# Nanobody substitutions at an interface with ApaG

The target is Protein ApaG from Portibacter.

Target sequence: MSRFLIPDIVVKPKARYEQMHSFPHLSKFVHSYHIKIENQSEMVVQLISRHWFIVNGFGEVREVEGVGVIGKQPVIGPGEFYEYDSWSPINTEIGKMYGSFTMLNVGENQIFEVEVPEFKLNADHIAN

Starting nanobody, numbered sequentially along the chain: EVQLVESGGGLVQAGGSLRLSCVASGITFGLLGMAWYRQPPGNERDWVATIDPRKTDYADSVKGRFTVSRDNAKNTLYLQMNSLEPEDTATYYCWDDVRGIWGQGTLVTVSS

Co-folded model of the target and the binder:
Amino acid sequence: MSRFLIPDIVVKPKARYEQMHSFPHLSKFVHSYHIKIENQSEMVVQLISRHWFIVNGFGEVREVEGVGVIGKQPVIGPGEFYEYDSWSPINTEIGKMYGSFTMLNVGENQIFEVEVPEFKLNADHIAN
Amino acid sequence: EVQLVESGGGLVQAGGSLRLSCVASGITFGLLGMAWYRQPPGNERDWVATIDPRKTDYADSVKGRFTVSRDNAKNTLYLQMNSLEPEDTATYYCWDDVRGIWGQGTLVTVSS
Repeated sequence: MSRFLIPDIVVKPKARYEQMHSFPHLSKFVHSYHIKIENQSEMVVQLISRHWFIVNGFGEVREVEGVGVIGKQPVIGPGEFYEYDSWSPINTEIGKMYGSFTMLNVGENQIFEVEVPEFKLNADHIAN
Repeated sequence: EVQLVESGGGLVQAGGSLRLSCVASGITFGLLGMAWYRQPPGNERDWVATIDPRKTDYADSVKGRFTVSRDNAKNTLYLQMNSLEPEDTATYYCWDDVRGIWGQGTLVTVSS
């Protein structure tokens, strides 16, 4: 009958091709990405870890898993958000990224997973 | 094969300084998101500092005493540690946040 409430967390990723850090002649296509994590619940949550899947234009997958994000495990109160930027290099002109955050519902001492929607890693300077 | 190799650890008196290095090999993109962590004896691994192309950040316990920097031409990450305290005793690890790779660690011992 009763179950634990799962906090409503919305993750909004946005990527940008970083031409100044990319070297197409060497198959080096660097992106930055911005993550906004919105706590739309009435509960206090904490980000514990992240797990990324980075897929290049050949369908090759690279995984990254680590504690926190950029060295931090932010606590996000009800109706608040946390934002950060990070980097994702790939060896093709096109790619994508998706993953998840492992989070803690602080008041319930319960671990839960939040999916990060897939977003594209496409170089945007290519002319036809 | 990508590897991170730390060096520069050792024994130093309280109040002293050390500079740690982390050389990345097998990397094709240069250094992007990098960090230093440390693990005091018998304790968990703690975050120390983060650096990427646009920013640096530090744990409160080391602000004003430690400086993270890098040399992209040498694919080398540095940690300058000043005003060392016995509580800074730990194995220091380099972390490539973008690739999810740890270095092997270098031991720093601060004597009182």

All structures and binding effects are computed with a model and its interface score, not measured.

## CDR1 and its partners on the target

The first design combines L32Y and D57N and is far inferior to the starting nanobody by the score. Originally, binder Leu32 rests against target Val30, Trp87 and Pro89, while binder Asp57 forms a salt bridge with target Lys72. Tyrosine adds bulk and asparagine removes a charge, but the variant cannot be placed reliably, so the cause is unresolved.

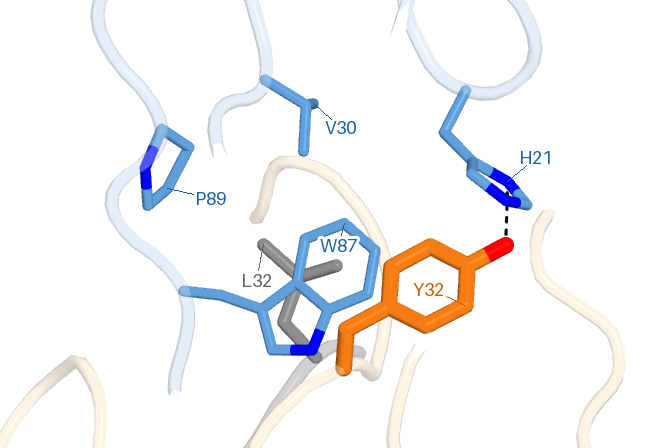
L32Y beside target His21, Val30, Trp87 and Pro89, with the old side chain gray, the new one orange and target residues blue. The close-ups each come from a single predicted structure, whose polar contacts are dashed; the description keeps to bonds found in a majority of the models.

F29W with W95F is predicted to strengthen binding, and this design becomes the incumbent. In CDR1, Trp29 keeps the phenylalanine's contacts with target Lys28, Pro89 and Ile90 and exchanges Asn91 for Arg62. In CDR3, Phe95 gives up the tryptophan's contact with target Gly66 and only grazes Arg50. The broader ring at 29 may cover its patch better, although either substitution could supply the gain.

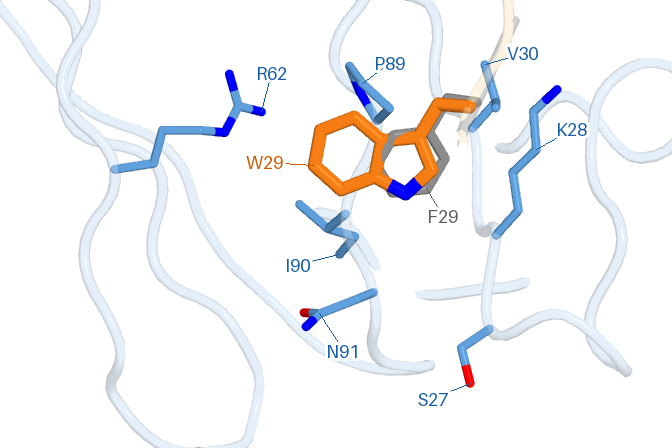
F29W with target Lys28, Arg62, Pro89, Ile90 and Asn91.

With L32F and V98N, the modelled interface deteriorates. Phe32 retains the leucine's partners and adds target Lys28. In CDR3, Val98 lies against target Trp87 and Pro89, whereas Asn98 makes backbone-mediated hydrogen bonds with Arg62 and Trp87. Polar bonds may be poor compensation for lost nonpolar packing, though the larger ring at 32 could also be responsible.

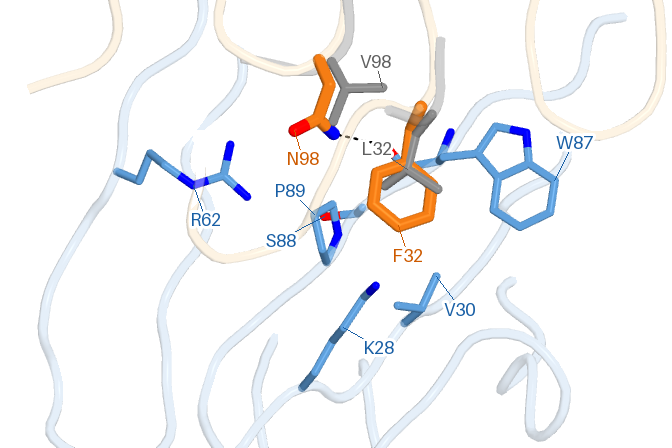
L32F and V98N with target Lys28, Val30, Arg62, Trp87 and Pro89.

## Charged and polar contacts

D57Y together with D97M is predicted to destabilize the complex severely. The incumbent pairs Asp57 in CDR2 with target Lys72, and Asp97 in CDR3 with target Arg50, to which it also makes a backbone hydrogen bond. Neither replacement can form a salt bridge. That loss is a plausible cause, but the model finds no dependable binding arrangement to inspect.

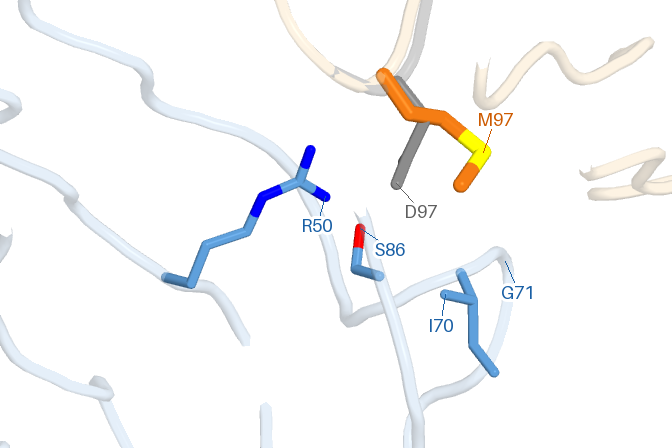
D97M laid onto the earlier design's pose, with target Arg50, Ile70, Gly71 and Ser86.

A design carrying W29Y and R99E scores about level with the incumbent, which stays. Tyr29 preserves packing against target Lys28, Pro89 and Ile90, loses Arg62 and adds a backbone hydrogen bond with Lys28. In CDR3, Arg99 only brushes target Arg62 and Val64, whereas Glu99 forms a salt bridge with Arg62. The new charge pair brings no net benefit here, perhaps because water competes for it.

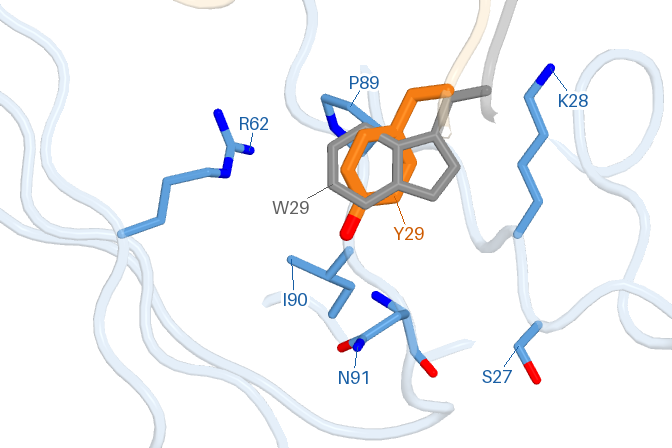
W29Y with target Lys28, Arg62, Pro89 and Ile90.

D52N plus D57R is predicted to weaken binding greatly. In CDR2, Asn52 still lies against target Trp87 but lacks the aspartate's hydrogen bond to it. Arg57 replaces the salt bridge to target Lys72 with a like charge nearby. Both changes are chemically unfavorable, and their shares cannot be separated.

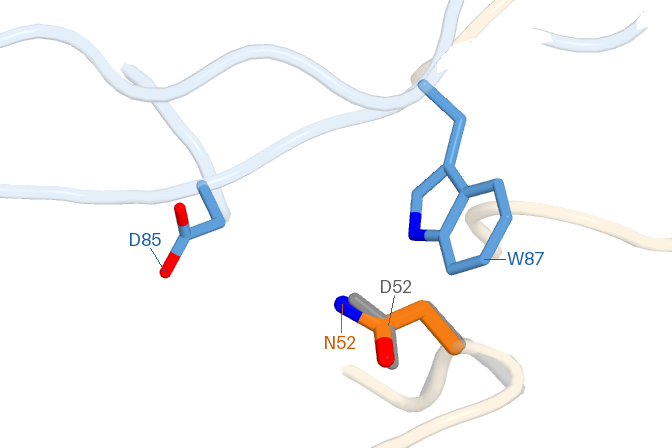
D52N with target Asp85 and Trp87.

## CDR3 around position 98

The modelled interface deteriorates sharply with V98I and G100L. Ile98 contacts target Trp87 and Pro89 just as valine does. Gly100 has only slight contact with target Val64 and Glu65, while Leu100 presses against both and Gly66. The added contact may represent crowding, or the loop may need glycine's backbone flexibility.

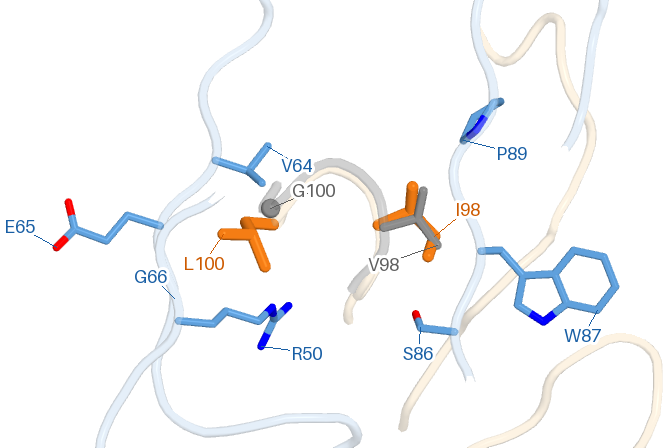
V98I and G100L with target Val64, Glu65, Gly66, Trp87 and Pro89.

Pairing V98I with R99E instead leaves predicted binding essentially unchanged, and neither substitution is kept. Ile98 maintains the valine's packing and adds a backbone hydrogen bond with target Arg62, and Glu99 again forms a salt bridge with that arginine. Isoleucine thus appears tolerated, which points to G100L as the main liability in the preceding design.

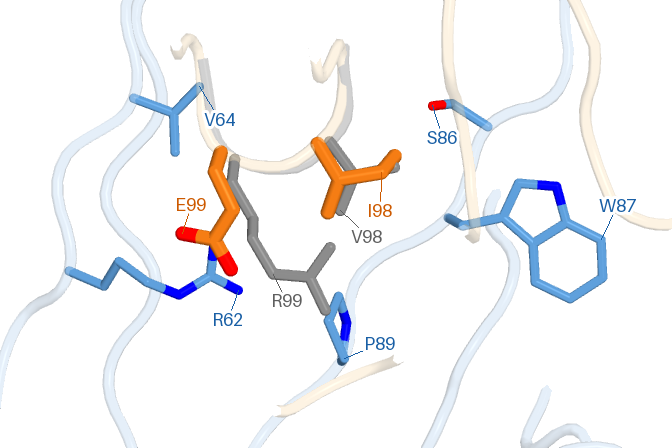
V98I and R99E with target Arg62, Val64, Trp87 and Pro89.

G30S with V98R is far inferior by the score. Gly30 in CDR1 has no persistent target contact, whereas Val98 sits on target Trp87 and Pro89. A long, charged arginine probably suits that nonpolar site poorly, especially near target Arg62. The variant's placement is uncertain, however, and an effect of serine on loop shape remains possible.

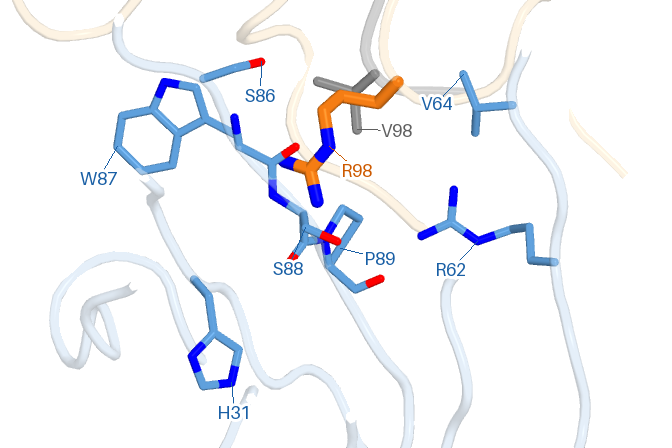
V98R laid onto the earlier design's pose, with target Arg62, Val64, Trp87 and Pro89.

## Positions near target Lys28, Arg50 and Trp87

T28G and F95Y together are predicted to stabilize the complex, and both pass into a new incumbent. Position 28 in CDR1 makes only marginal contact with target Lys28 as either threonine or glycine. Tyr95 forms a hydrogen bond with target Arg50, which Phe95 merely skims. The added hydroxyl offers the clearest explanation, although a contribution from Gly28 cannot be excluded.

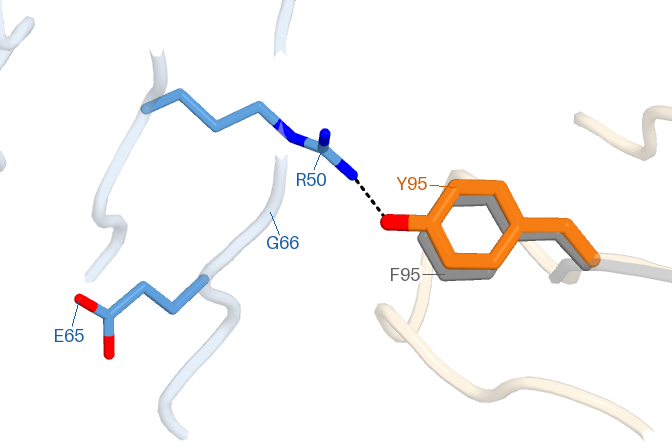
F95Y with target Arg50, Glu65 and Gly66.

Predicted binding weakens drastically with T50I and G100R. Thr50 in CDR2 hydrogen-bonds to the backbone of target Ile70, which an isoleucine side chain cannot do. Arginine at 100 introduces bulk and positive charge where glycine lies close to target Arg50, Val64 and Glu65. Either could be disruptive, but no reliable complex emerges to distinguish them.

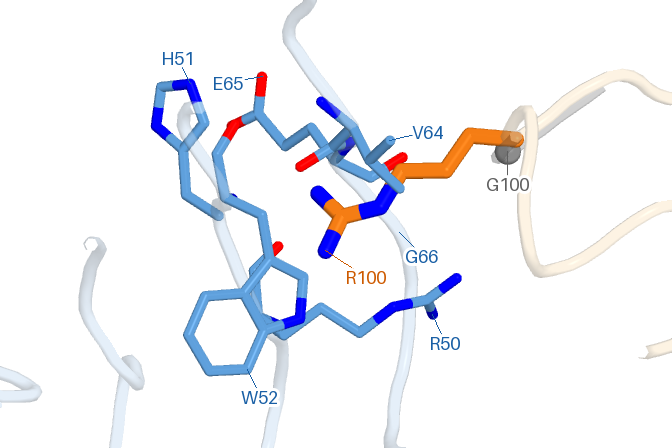
G100R laid onto the earlier design's pose, with target Arg50, Val64, Glu65 and Gly66.

The combination of G28L and D52G is also far inferior to the incumbent by the score. Leu28 finds no lasting partner on the target. Gly52 loses the aspartate's hydrogen bond and most of its contact with target Trp87. Binder Pro53 trades target His21 for Ser32, Asp85 and Ser86, and binder Arg54 no longer packs against Trp87, suggesting that Asp52 helps position CDR2.

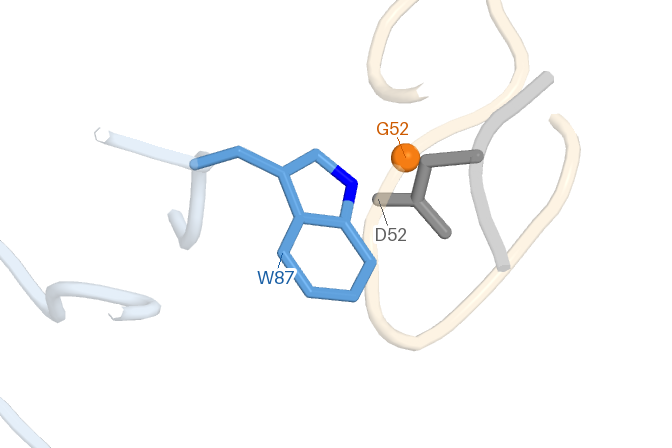
D52G with target Trp87.

L32F, now accompanied by G100N, is predicted to destabilize the complex. Phe32 keeps target Val30 and Trp87 but contacts His21 in place of Pro89. Asn100 gains a hydrogen bond to the backbone of target Glu65. Both positions have featured in other unfavorable designs, so a poor fit of the larger residue at either is plausible.

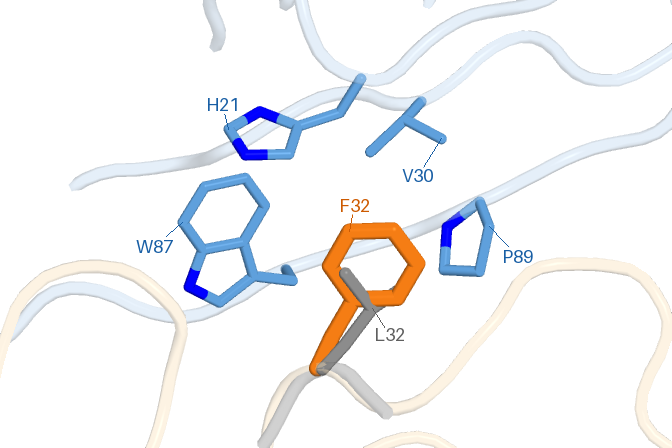
L32F with target His21, Val30, Trp87 and Pro89.

## CDR2 and neighboring contacts

P53L with D97Q is inferior by the score. Leu53 meets target His21 and Trp87 as proline does. Gln97 preserves the backbone hydrogen bond with target Arg50 but cannot keep the salt bridge. Elsewhere, binder Val98 gains a backbone bond with target Arg62, while Leu32 loses target Trp87 and Thr50 loses its bond to target Ile70. The missing charge or a less rigid CDR2 could underlie these shifts.

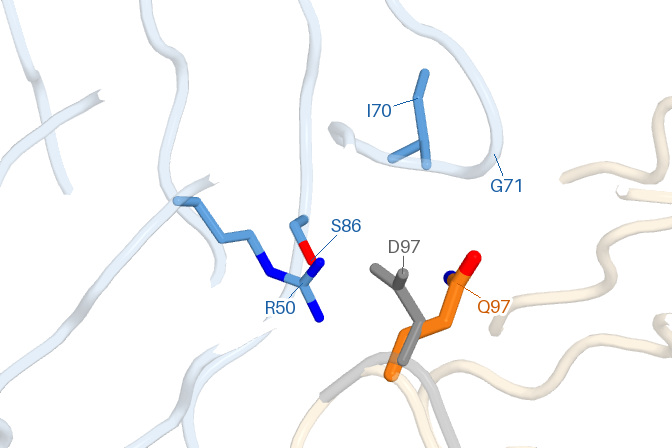
D97Q with target Arg50, Ile70, Gly71 and Ser86.

D52I and P53Y are jointly predicted to weaken binding. Ile52 contacts target Ile70 instead of hydrogen-bonding to Trp87, while Tyr53 retains the proline's partners, His21 and Trp87. Binder Leu32 gains a backbone bond with Trp87, but binder Arg54 loses both its contact there and its salt bridge with target Glu18. Extra hydrophobic bulk apparently does not replace the loop's polar contacts.

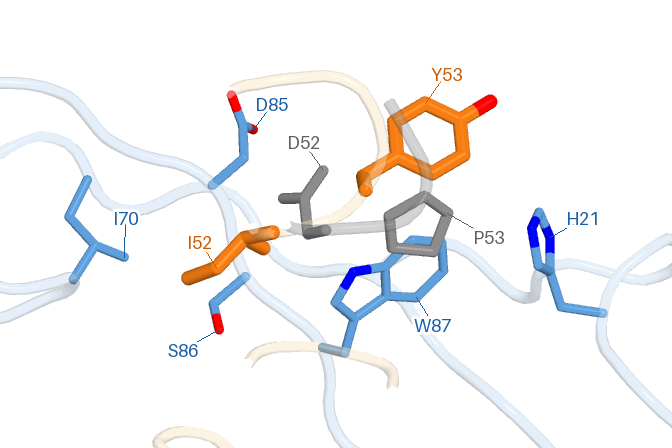
P53Y and D52I with target His21, Ile70, Asp85, Ser86 and Trp87.

Under L32M and T50D, the modelled interface deteriorates severely. Met32 keeps the leucine's contacts with target Val30, Trp87 and Pro89. Asp50 loses the threonine's hydrogen bond to the target Ile70 backbone, instead lying against that residue and forming a salt bridge with Lys72. Binder Tyr37 and Asp97 gain contacts with target Gly71 and Ile70, respectively. The contacts do not readily explain so large a decline, though partly burying a carboxylate could be costly.

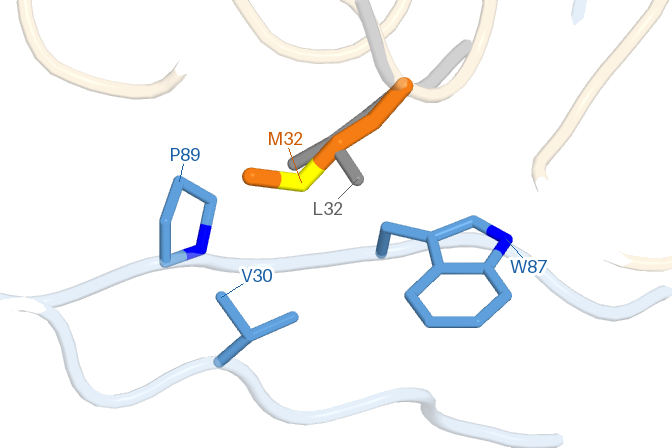
L32M with target Val30, Trp87 and Pro89.

## What the target wants from a binder

The best design overall carries T28G, F29W and W95Y, the last reached through phenylalanine. It is superior to the starting nanobody by the score, and its interface is predicted with confidence.

Final sequence: EVQLVESGGGLVQAGGSLRLSCVASGIGWGLLGMAWYRQPPGNERDWVATIDPRKTDYADSVKGRFTVSRDNAKNTLYLQMNSLEPEDTATYYCYDDVRGIWGQGTLVTVSS

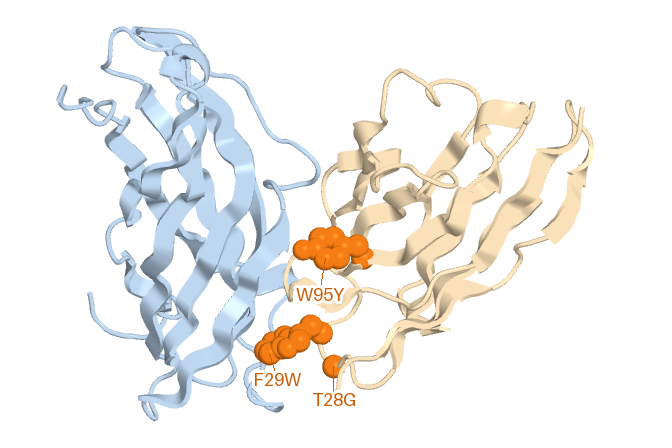
The final complex, with the target pale blue, the binder pale orange and side chains that differ from the start as orange spheres.

The predictions favor nonpolar coverage of the surface around target Trp87 and Pro89. This comes from an aromatic residue at binder position 29, leucine at 32 and valine at 98, where isoleucine appears tolerated. Binder Pro53 covers target His21 and Trp87, and framework Trp47, which is never varied, rests on target Gly71 and Lys72.

Around this surface, they favor specific polar partners. Binder Asp52 hydrogen-bonds to target Trp87, Thr50 to the Ile70 backbone and Tyr95 to Arg50. Salt bridges join binder Asp57 to target Lys72, Asp97 to Arg50 and Arg54 to Glu18.

The predictions disfavor removing the aspartates at binder positions 52, 57 and 97, replacing Thr50 or Gly100, and placing an aromatic ring at 32 or a polar or charged residue at 98. Because every design changes a pair of residues, these preferences are inferred. Added contacts alone, including a salt bridge from binder position 99, do not ensure stronger predicted binding.